Client: My target comes from the Gag-pol polyprotein of Dreissena polymorpha and may be a single domain of it. The binder is an antibody Fv, numbered sequentially along each chain.

Target sequence: MIREVTTNDQIKLSTRIPTLPSFDGKNFEEWKLEAVCMMRTGLYSDYAVSQAIRNSLKGDTRRILLTIKPSESAEEFIAKMTEKFGEMKSGERIV

Starting heavy and light chains: VH: QVQLLQSGAELVRPGASVTLSCKASGYTFTKSHIHWVKQTPVRGLDWIGAFVPREDDSASNQKVKGRAILTADKSSSTAYMELRSLTSEDSAVYYCTRLGNQLSLDVWGTGTTVTVSS VL: DVLMTQTPLSLPVSLGGQASISCRSSQSLLHKLGDTYLEWYLQKPGQSPKLLIYKVSNRYSGVPDRFSGSGSGTDFTLKISRVETEDLGVYYCFQGKYGKETFGGGTKLEIK

Here is the predicted structure of the unmutated complex.
């Protein structure tokens, strides 16, 4: 596997699709931290991170893919994940 | 507590290679990324690259022109940077640092001075 | 290829005085999720850099409240009130935009 930067900004990016922990609807905050951390370091393209997110979804969580537009960034993908699976403060939720 | 302990000073000849180590402790090594930063008096801090322990993957700055090889040994929680084909421009202090829970470089290693002299 | 420009390069100050350090990026650091990963580090003489401020204005644990960060987009400022001897050293801004991590050139804070 060749890992090279593909841009003029002097950063050598990996060409691999990274592996995020499987997400089956549990431990969303831990999963999100890993995904954001992966994006922040700049090691992977937006496409690679988006693919890693798609590959990590298991079971019923894959239904979120129905709401993701083909051109949406990894950041937008995580935002939608957060809307669907994120924790809410207990004092603010009306049951 | 979280610590990054770096290997000792290196005196090397031009054209040689050197491997710097960064031993992590106090956290789960695979849950954070390790970044490497070069420091000289003239240019200050320069980001070199990052290593992702979970993926065994890395990227580096074009300035090192593929001469920096970033690896790790997960069983010993130790990150490594090998610098190849050294020149006097590689004389610097090299830091490892981790991307912490606030997604910032919150813990820095002790630094390793590399001196390239003929 | 984000350039980070710090001014001034050297900042003489009286003990007890106030210091202001500017950091300007060549591109907006605003992300779609609203977070701006603009950080400030202090390197005291003979020491490793230490994190002071993350996400523009949040003080890292143990950092005194006389340090404050502000700004948005391309323009950011670190202010230090009541400068003490332990504040002396070189201050660096840093941006963590993906693939383009960049330090500013540094600002040396020193006594007049």
């Amino acid at each position: 596997m060749i890992r090279e930067v593909t841009t003029n900004d002097q950063i050598k990016l990996s060409t691999r699709i990274p592996t995020l922990p499987s997400f089956d609807g549990k431990n969303f905050e831990e999963w999100k931290l890993e995904a954001v951390c992966m994006m922040r370091t700049g090691l992977y393209s937006d496409y690679a991170v988006s693919q890693a997110i798609r590959n990590s979804l298991k079971g019923d969580t894959r239904r979120i893919l129905l709401t993701i537009k083909p051109s949406e960034s990894a950041e937008e993908f995580i935002a939608k994940m957060t809307e669907k699976f994120g924790e809410m403060k207990s004092g603010e939720r009306i049951v | 507590q979280v610590q990054l302990l770096q290997s000792g000073a290196e005196l090397v000849r031009p054209g040689a290679s050197v491997t710097l180590s960064c031993k992590a402790s106090g956290y789960t090594f695979t849950k954070s990324h390790i970044h490497w930063v070069k420091q000289t008096p003239v240019r200050g801090l320069d980001w070199i690259g990052a290593f992702v322990p979970r993926e065994d993957d890395s990227a580096s700055n074009q300035k090192v022109k593929g001469r920096a090889i970033l690896t790790a040994d997960k069983s010993s929680s130790t990150a490594y940077m090998e610098l190849r084909s050294l020149t006097s421009e590689d004389s610097a202090v090299y830091y490892c640092t981790r991307l912490g829970n606030q997604l910032s470089l919150d813990v820095w290693g002790t630094g390793t001075t590399v001196t390239v002299s003929s | 290829d984000v350039l980070m420009t710090q001014t001034p390069l050297s900042l003489p100050v009286s003990l007890g005085g106030q210091a202001s350090i500017s950091c300007r990026s060549s591109q907006s650091l605003l992300h779609k999720l609203g977070d701006t990963y603009l950080e400030w580090y202090l390197q005291k003489p003979g020491q490793s850099p230490k994190l002071l401020i993350y996400k523009v204005s949040n003080r890292y644990s143990g950092v005194p409240d006389r340090f404050s960060g502000s700004g948005s987009g391309t323009d950011f400022t670190l202010k230090i009130s009541r400068v003490e001897t332990e504040d002396l050293g070189v201050y660096y801004c840093f941006q963590g935009k993906y693939g383009k991590e960049t330090f500013g050139g540094g600002t040396k804070l020193e006594i007049k």

How does this design sit?

Consultant: Every structure and outcome here is a prediction, with no measured affinity behind it. The Fv gathers around the target helix bearing Glu34, Cys37, Arg40 and Thr41. Heavy Leu99 and Leu103 and light Tyr37 and Tyr98 lie against target Arg40, which forms a salt bridge with light Glu39. Heavy Lys31 and Arg54 pair with target Glu30 and Glu34. CDR-H2 also follows the target loop from Ser14 to Thr19, while CDR-L1 reaches target Glu75 on another helix.

Client: What happens in the opening round, with heavy Asp57→Gly/light Tyr37→Asp?

Consultant: Predicted binding is weaker. Heavy Asp57, in CDR-H2, hydrogen-bonds to target Ser14 and Tyr44 and leans on Arg16, while light Tyr37, in CDR-L1, rests against target Arg40. The variant cannot be placed reliably. Losing a hydrogen-bonding side chain or an aromatic ring could each be responsible.

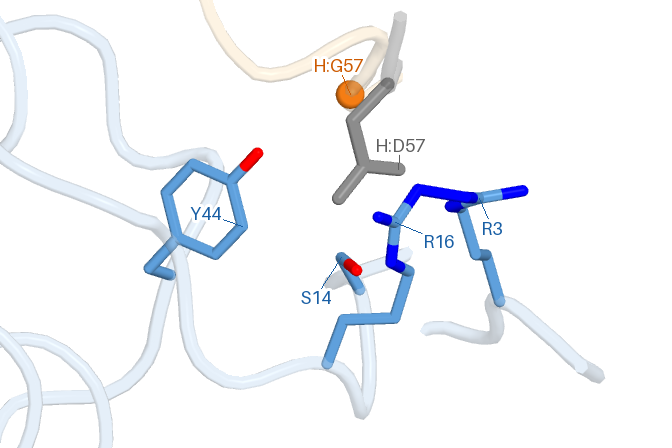
Heavy Asp57→Gly, laid onto the earlier pose near target Ser14, Arg16 and Tyr44, with the old side chain gray, the new orange and target residues blue. These views use one predicted model apiece and draw its polar contacts as dashes; the text goes by what most predictions agree on, which may be fewer bonds.

Client: What about light Lys100→Arg, in CDR-L3?

Consultant: Predicted binding is essentially unchanged. The lysine has no consistent partner. Arginine reaches target Gln10, but light Tyr37 comes off target Arg40, so the gain and loss may cancel.

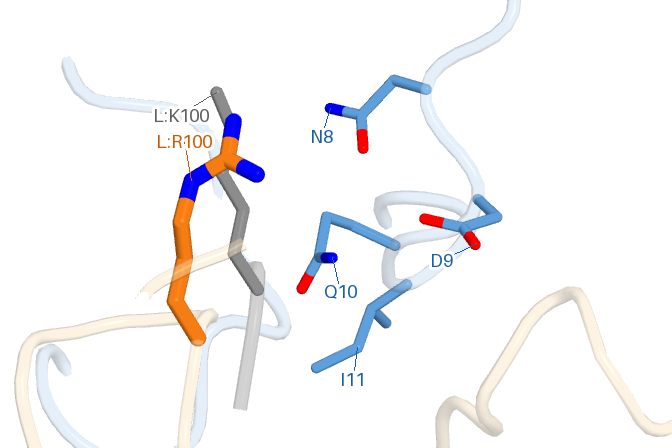
Light Lys100→Arg beside target Asp9, Gln10 and Ile11.

Client: How does light Gly96→Tyr fare?

Consultant: It is predicted to be harmless, though no help. This CDR-L3 glycine only grazes target Arg40. The new ring settles against that arginine while light Tyr98 loses touch with it, which looks like one tyrosine substituting for another.

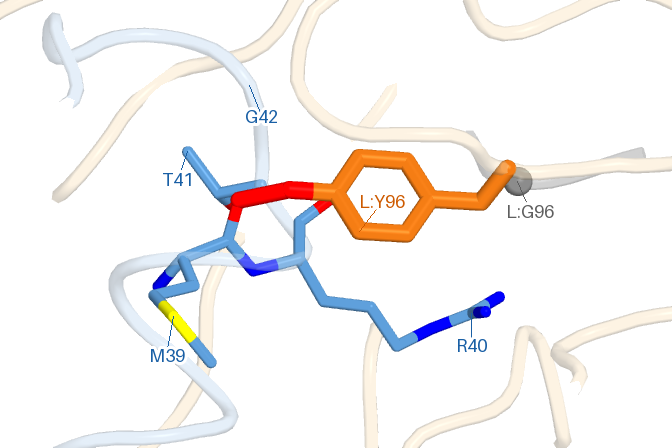
Light Gly96→Tyr near target Met39, Arg40 and Thr41.

Client: And light Gly99→Val, in the same loop?

Consultant: That is expected to reduce affinity. The glycine brushes target Ile11 and Gly42, and with valine the binding mode becomes uncertain. A branched side chain may not fit, or the loop may need a backbone shape that glycine adopts more easily.

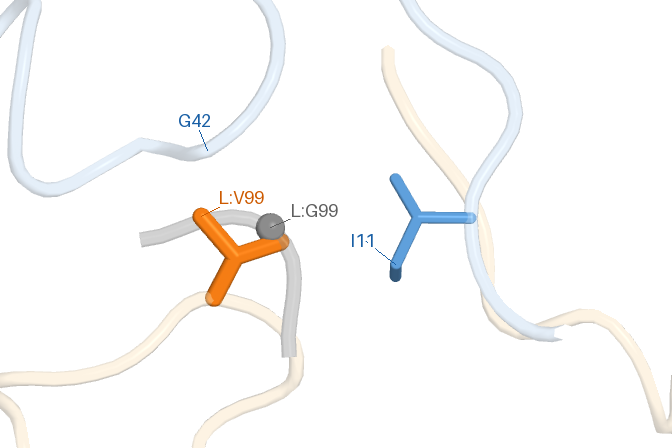
Light Gly99→Val with target Ile11 and Gly42.

Client: What comes of heavy His33→Thr/light Tyr98→Gln?

Consultant: The pair is predicted to weaken binding. Heavy His33, in CDR-H1, covers target Cys37, Met38 and Thr41, and light Tyr98 lies on target Met39 and Arg40. No trustworthy arrangement emerges for the variant. Two smaller side chains may leave the helix poorly covered, but neither can be blamed alone. The starting design remains the incumbent.

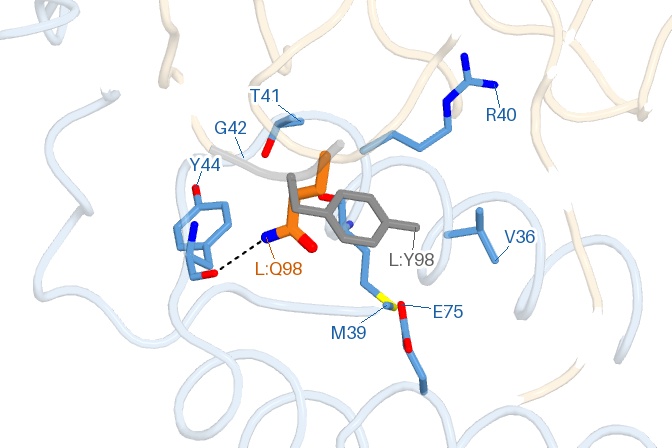
Light Tyr98→Gln among target Met39, Arg40 and Glu75.

Client: What does heavy Gly100→Tyr do in CDR-H3?

Consultant: Predicted binding is improved, and this becomes the incumbent. Neither glycine nor tyrosine keeps a steady hold on the target here. Elsewhere, heavy His35 gains a hydrogen bond to target Thr41, heavy Leu99 meets that same threonine, and light Tyr98 hydrogen-bonds to target Glu75. The benefit seems indirect, perhaps from a better-ordered loop.

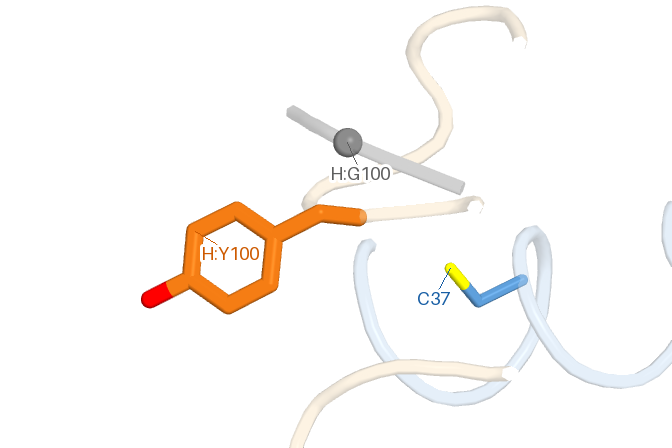
Heavy Gly100→Tyr shown with target Cys37.

Client: How about heavy Ala50→Leu/Glu55→Asn, both in CDR-H2?

Consultant: Together they are expected to enhance affinity, and both carry forward. Leucine fits against target Thr41, which alanine scarcely reaches. Asparagine preserves glutamate's contacts with target Arg16, Pro18 and Thr19, including hydrogen bonds involving backbone atoms, so these evidently need no negative charge.

The Fv also repositions. Heavy Arg54 gains target Leu20 and Pro21, and heavy Lys31 recovers its salt bridge to target Glu30, while heavy His33 leaves target Met38 and Thr41. Fuller nonpolar packing is a plausible cause, but neither replacement is tested alone.

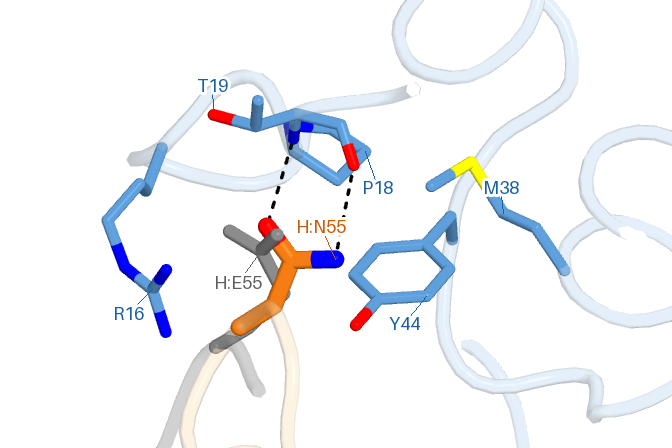
Heavy Glu55→Asn alongside target Arg16, Pro18 and Thr19.

Client: What is the outcome for heavy Leu99→Ile, in CDR-H3?

Consultant: Predicted binding stays about the same, so leucine is kept. Both isomers touch target Cys37. The pose moves and heavy Arg54 adds packing against target Glu34, with no evident net benefit.

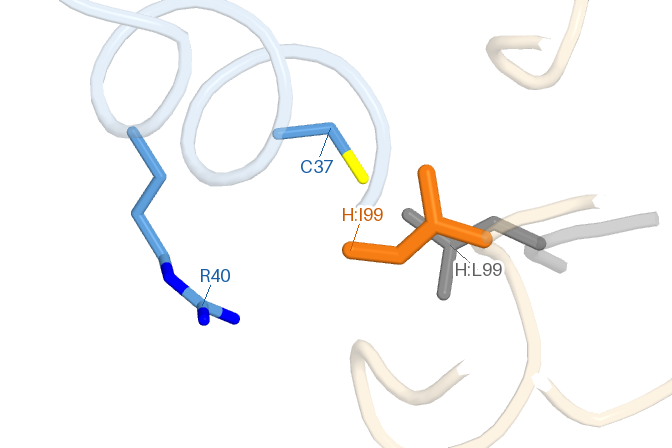
Heavy Leu99→Ile near target Cys37 and Arg40.

Client: And heavy Leu103→Ala, further along that loop?

Consultant: This is predicted to be helpful and joins the incumbent. Alanine gives up leucine's contacts with target Leu33 and Val36 but keeps the backbone hydrogen bond to target Arg40. As the Fv resettles, light Glu39 regains its salt bridge to that arginine. A small neutral side chain may leave room for this buried-looking arrangement of charges to form.

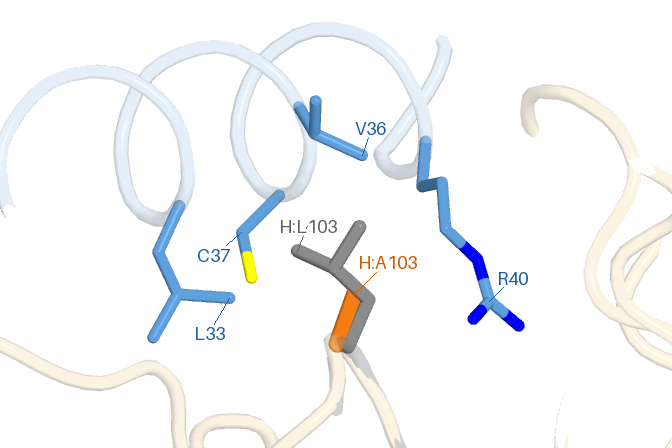
Heavy Leu103→Ala near target Leu33, Val36 and Arg40, with the old binder laid onto the new pose.

Client: What follows from heavy Arg54→Ser?

Consultant: Predicted binding is reduced. This CDR-H2 arginine both pairs with target Glu34 and lies along target Leu20 and Pro21. Serine, short and uncharged, only skims target Thr19 and Met38. Heavy Asn55 gains a hydrogen bond to target Tyr44 and heavy Leu99 reaches target Arg40, but apparently these do not compensate.

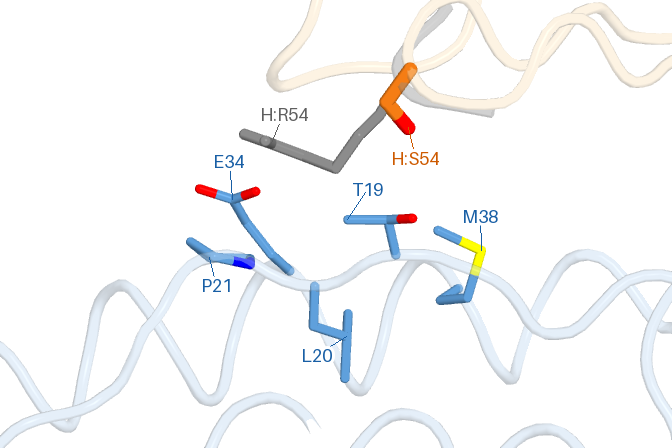
Heavy Arg54→Ser with target Leu20, Pro21 and Glu34.

Client: How does light Tyr98→Arg turn out?

Consultant: It is predicted to strengthen binding, giving a new incumbent. Arginine retains tyrosine's packing on target Met39 and Arg40, adds Gly42, and turns the hydrogen bond with target Glu75 into a salt bridge. Its long stem and charged tip seem well matched to this site. Heavy His33, Asp56 and Asp57 also gain contacts with target Thr41, Arg16 and Ser14, respectively, although heavy Ala59 loses target Leu43.

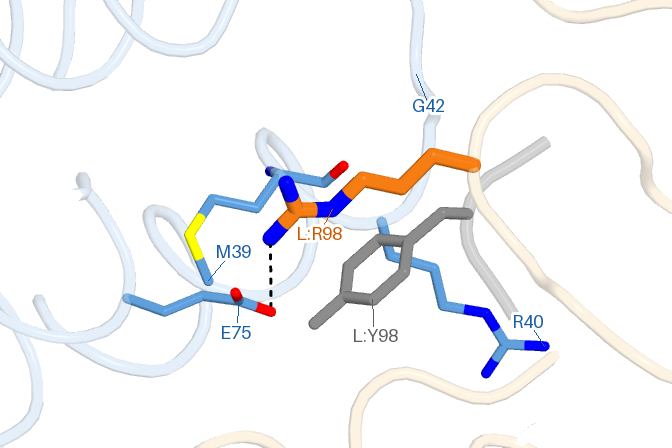
Light Tyr98→Arg among target Met39, Arg40, Gly42 and Glu75.

Client: What about light Lys100→Leu?

Consultant: It leaves predicted binding much as it is and is not adopted. Lysine hardly meets target Asp9, whereas leucine rests on Asp9 and Gln10. As with arginine earlier, more contact with this polar loop brings no clear return.

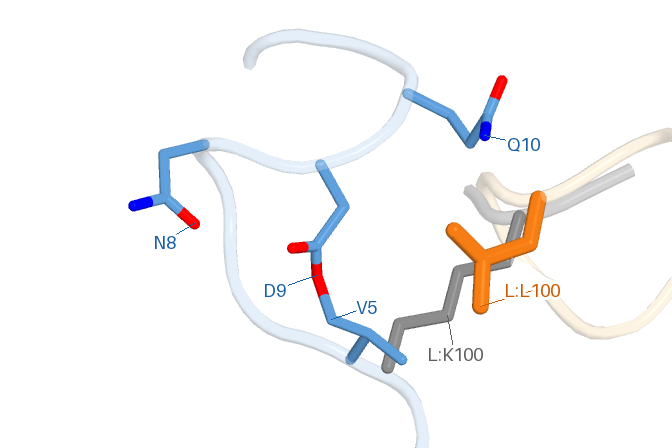
Light Lys100→Leu beside target Asp9 and Gln10.

Client: What does the round with heavy Ala103→Asp show?

Consultant: Predicted binding is much weaker. Aspartate forms its own salt bridge with target Arg40, but alanine's backbone hydrogen bond disappears, as does the bridge from light Glu39. The pose changes, and heavy Asp57 pairs with target Arg16. I infer that the new acid competes for an arginine that already has a partner, disrupting a better arrangement.

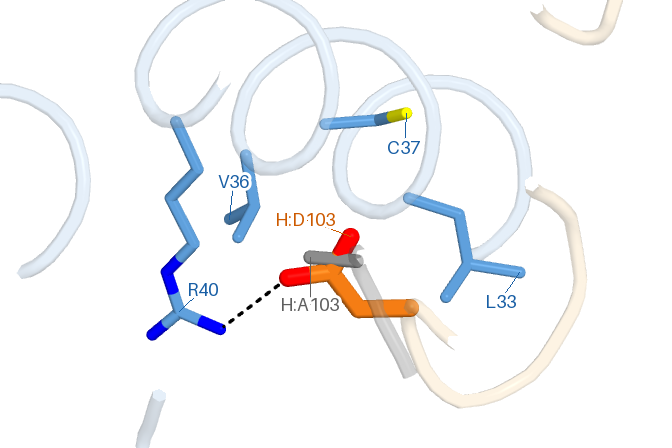
Heavy Ala103→Asp near target Val36, Cys37 and Arg40.

Client: And heavy Arg54→Glu/light Glu101→Asp?

Consultant: These are expected to reduce affinity sharply. Heavy Glu54 touches target Thr19 but loses arginine's hold on Leu20, Pro21 and Glu34. In CDR-L3, light Glu101's faint contacts with target Asp9, Arg40 and Thr41 fade on shortening. The Fv moves, picking up some contacts while heavy Trp47, Asp57 and Gln62 lose target Ile11, Leu43 and Gln10. Reversing the charge near target Glu34 is a likely contributor, given the serine result, though the light replacement may share the cost.

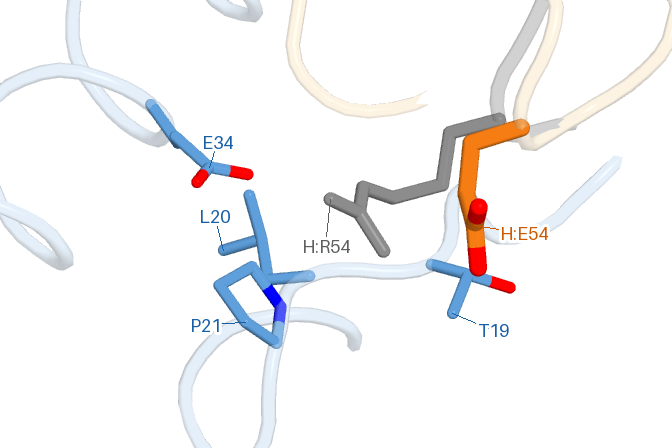
Heavy Arg54→Glu with target Thr19, Leu20, Pro21 and Glu34.

Client: What does heavy Leu99→Ile do on the present incumbent?

Consultant: Here it is predicted to be very harmful. Leucine now packs against both target Cys37 and Arg40, and isoleucine makes only glancing contact with either. Light His31 also loses packing on target Glu75, while heavy Arg54 gains target Thr19. The earlier, neutral round precedes heavy Ala103 and light Arg98, so the site may since have become more sensitive to where the side chain branches.

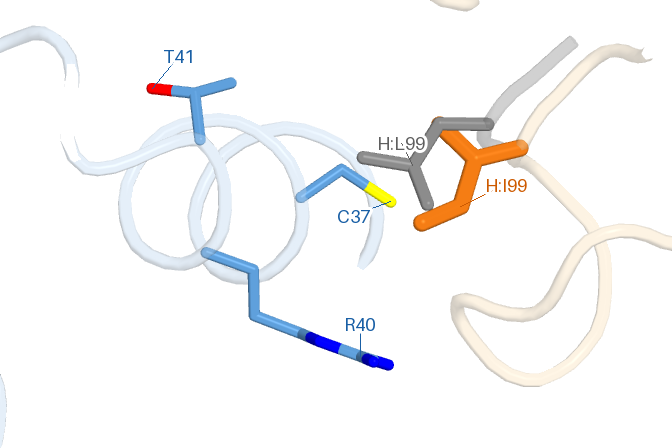
Heavy Leu99→Ile near target Cys37, Arg40 and Thr41.

Client: Which design is best overall?

Consultant: The one carrying heavy Ala50→Leu/Glu55→Asn/Gly100→Tyr/Leu103→Ala and light Tyr98→Arg. Its predicted binding is far stronger than the starting design's, and its interface is modelled with confidence. Heavy Tyr100 now touches target Leu33, and heavy framework residues Trp47, Asn61, Gln62 and Lys63 engage the target loop from Asp9 to Ile11.

Final sequences: VH: QVQLLQSGAELVRPGASVTLSCKASGYTFTKSHIHWVKQTPVRGLDWIGLFVPRNDDSASNQKVKGRAILTADKSSSTAYMELRSLTSEDSAVYYCTRLYNQASLDVWGTGTTVTVSS VL: DVLMTQTPLSLPVSLGGQASISCRSSQSLLHKLGDTYLEWYLQKPGQSPKLLIYKVSNRYSGVPDRFSGSGSGTDFTLKISRVETEDLGVYYCFQGKRGKETFGGGTKLEIK

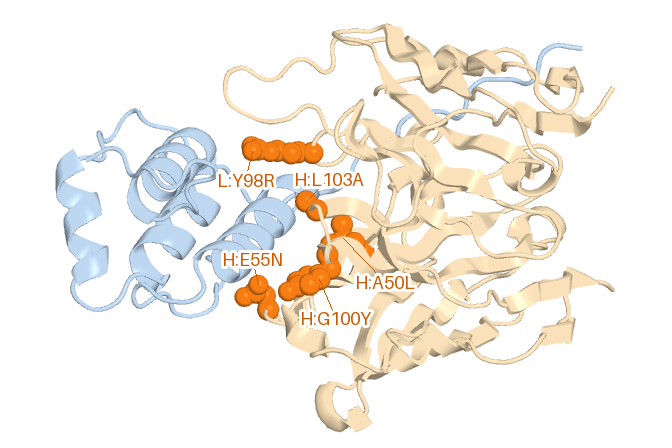
The final complex, with the target pale blue, the binder pale orange and side chains that differ from the start as orange spheres.

Client: So what does this target want from a binder?

Consultant: The predictions favor long, positive side chains at heavy 54 and light 98, where arginine packs on the target while reaching its Glu34 and Glu75. Around target Arg40, they favor light Glu39 as the charged partner, a small neutral residue at heavy 103, and leucine at heavy 99, which also covers target Cys37. A bulky tyrosine at heavy 100 and glycine at light 99 are preferred too.

With less certainty, because the replacements come in pairs, they favor heavy Leu50 and His33 against target Thr41, heavy Asn55 and Asp57 hydrogen-bonding along the target's Ser14 to Thr19 loop, and light Tyr37 against target Arg40.

They argue against a competing acid at heavy 103, a short or acidic residue at heavy 54, valine at light 99, and isoleucine at heavy 99 in the final setting. Extra contacts from light 96 or 100 offer no predicted gain.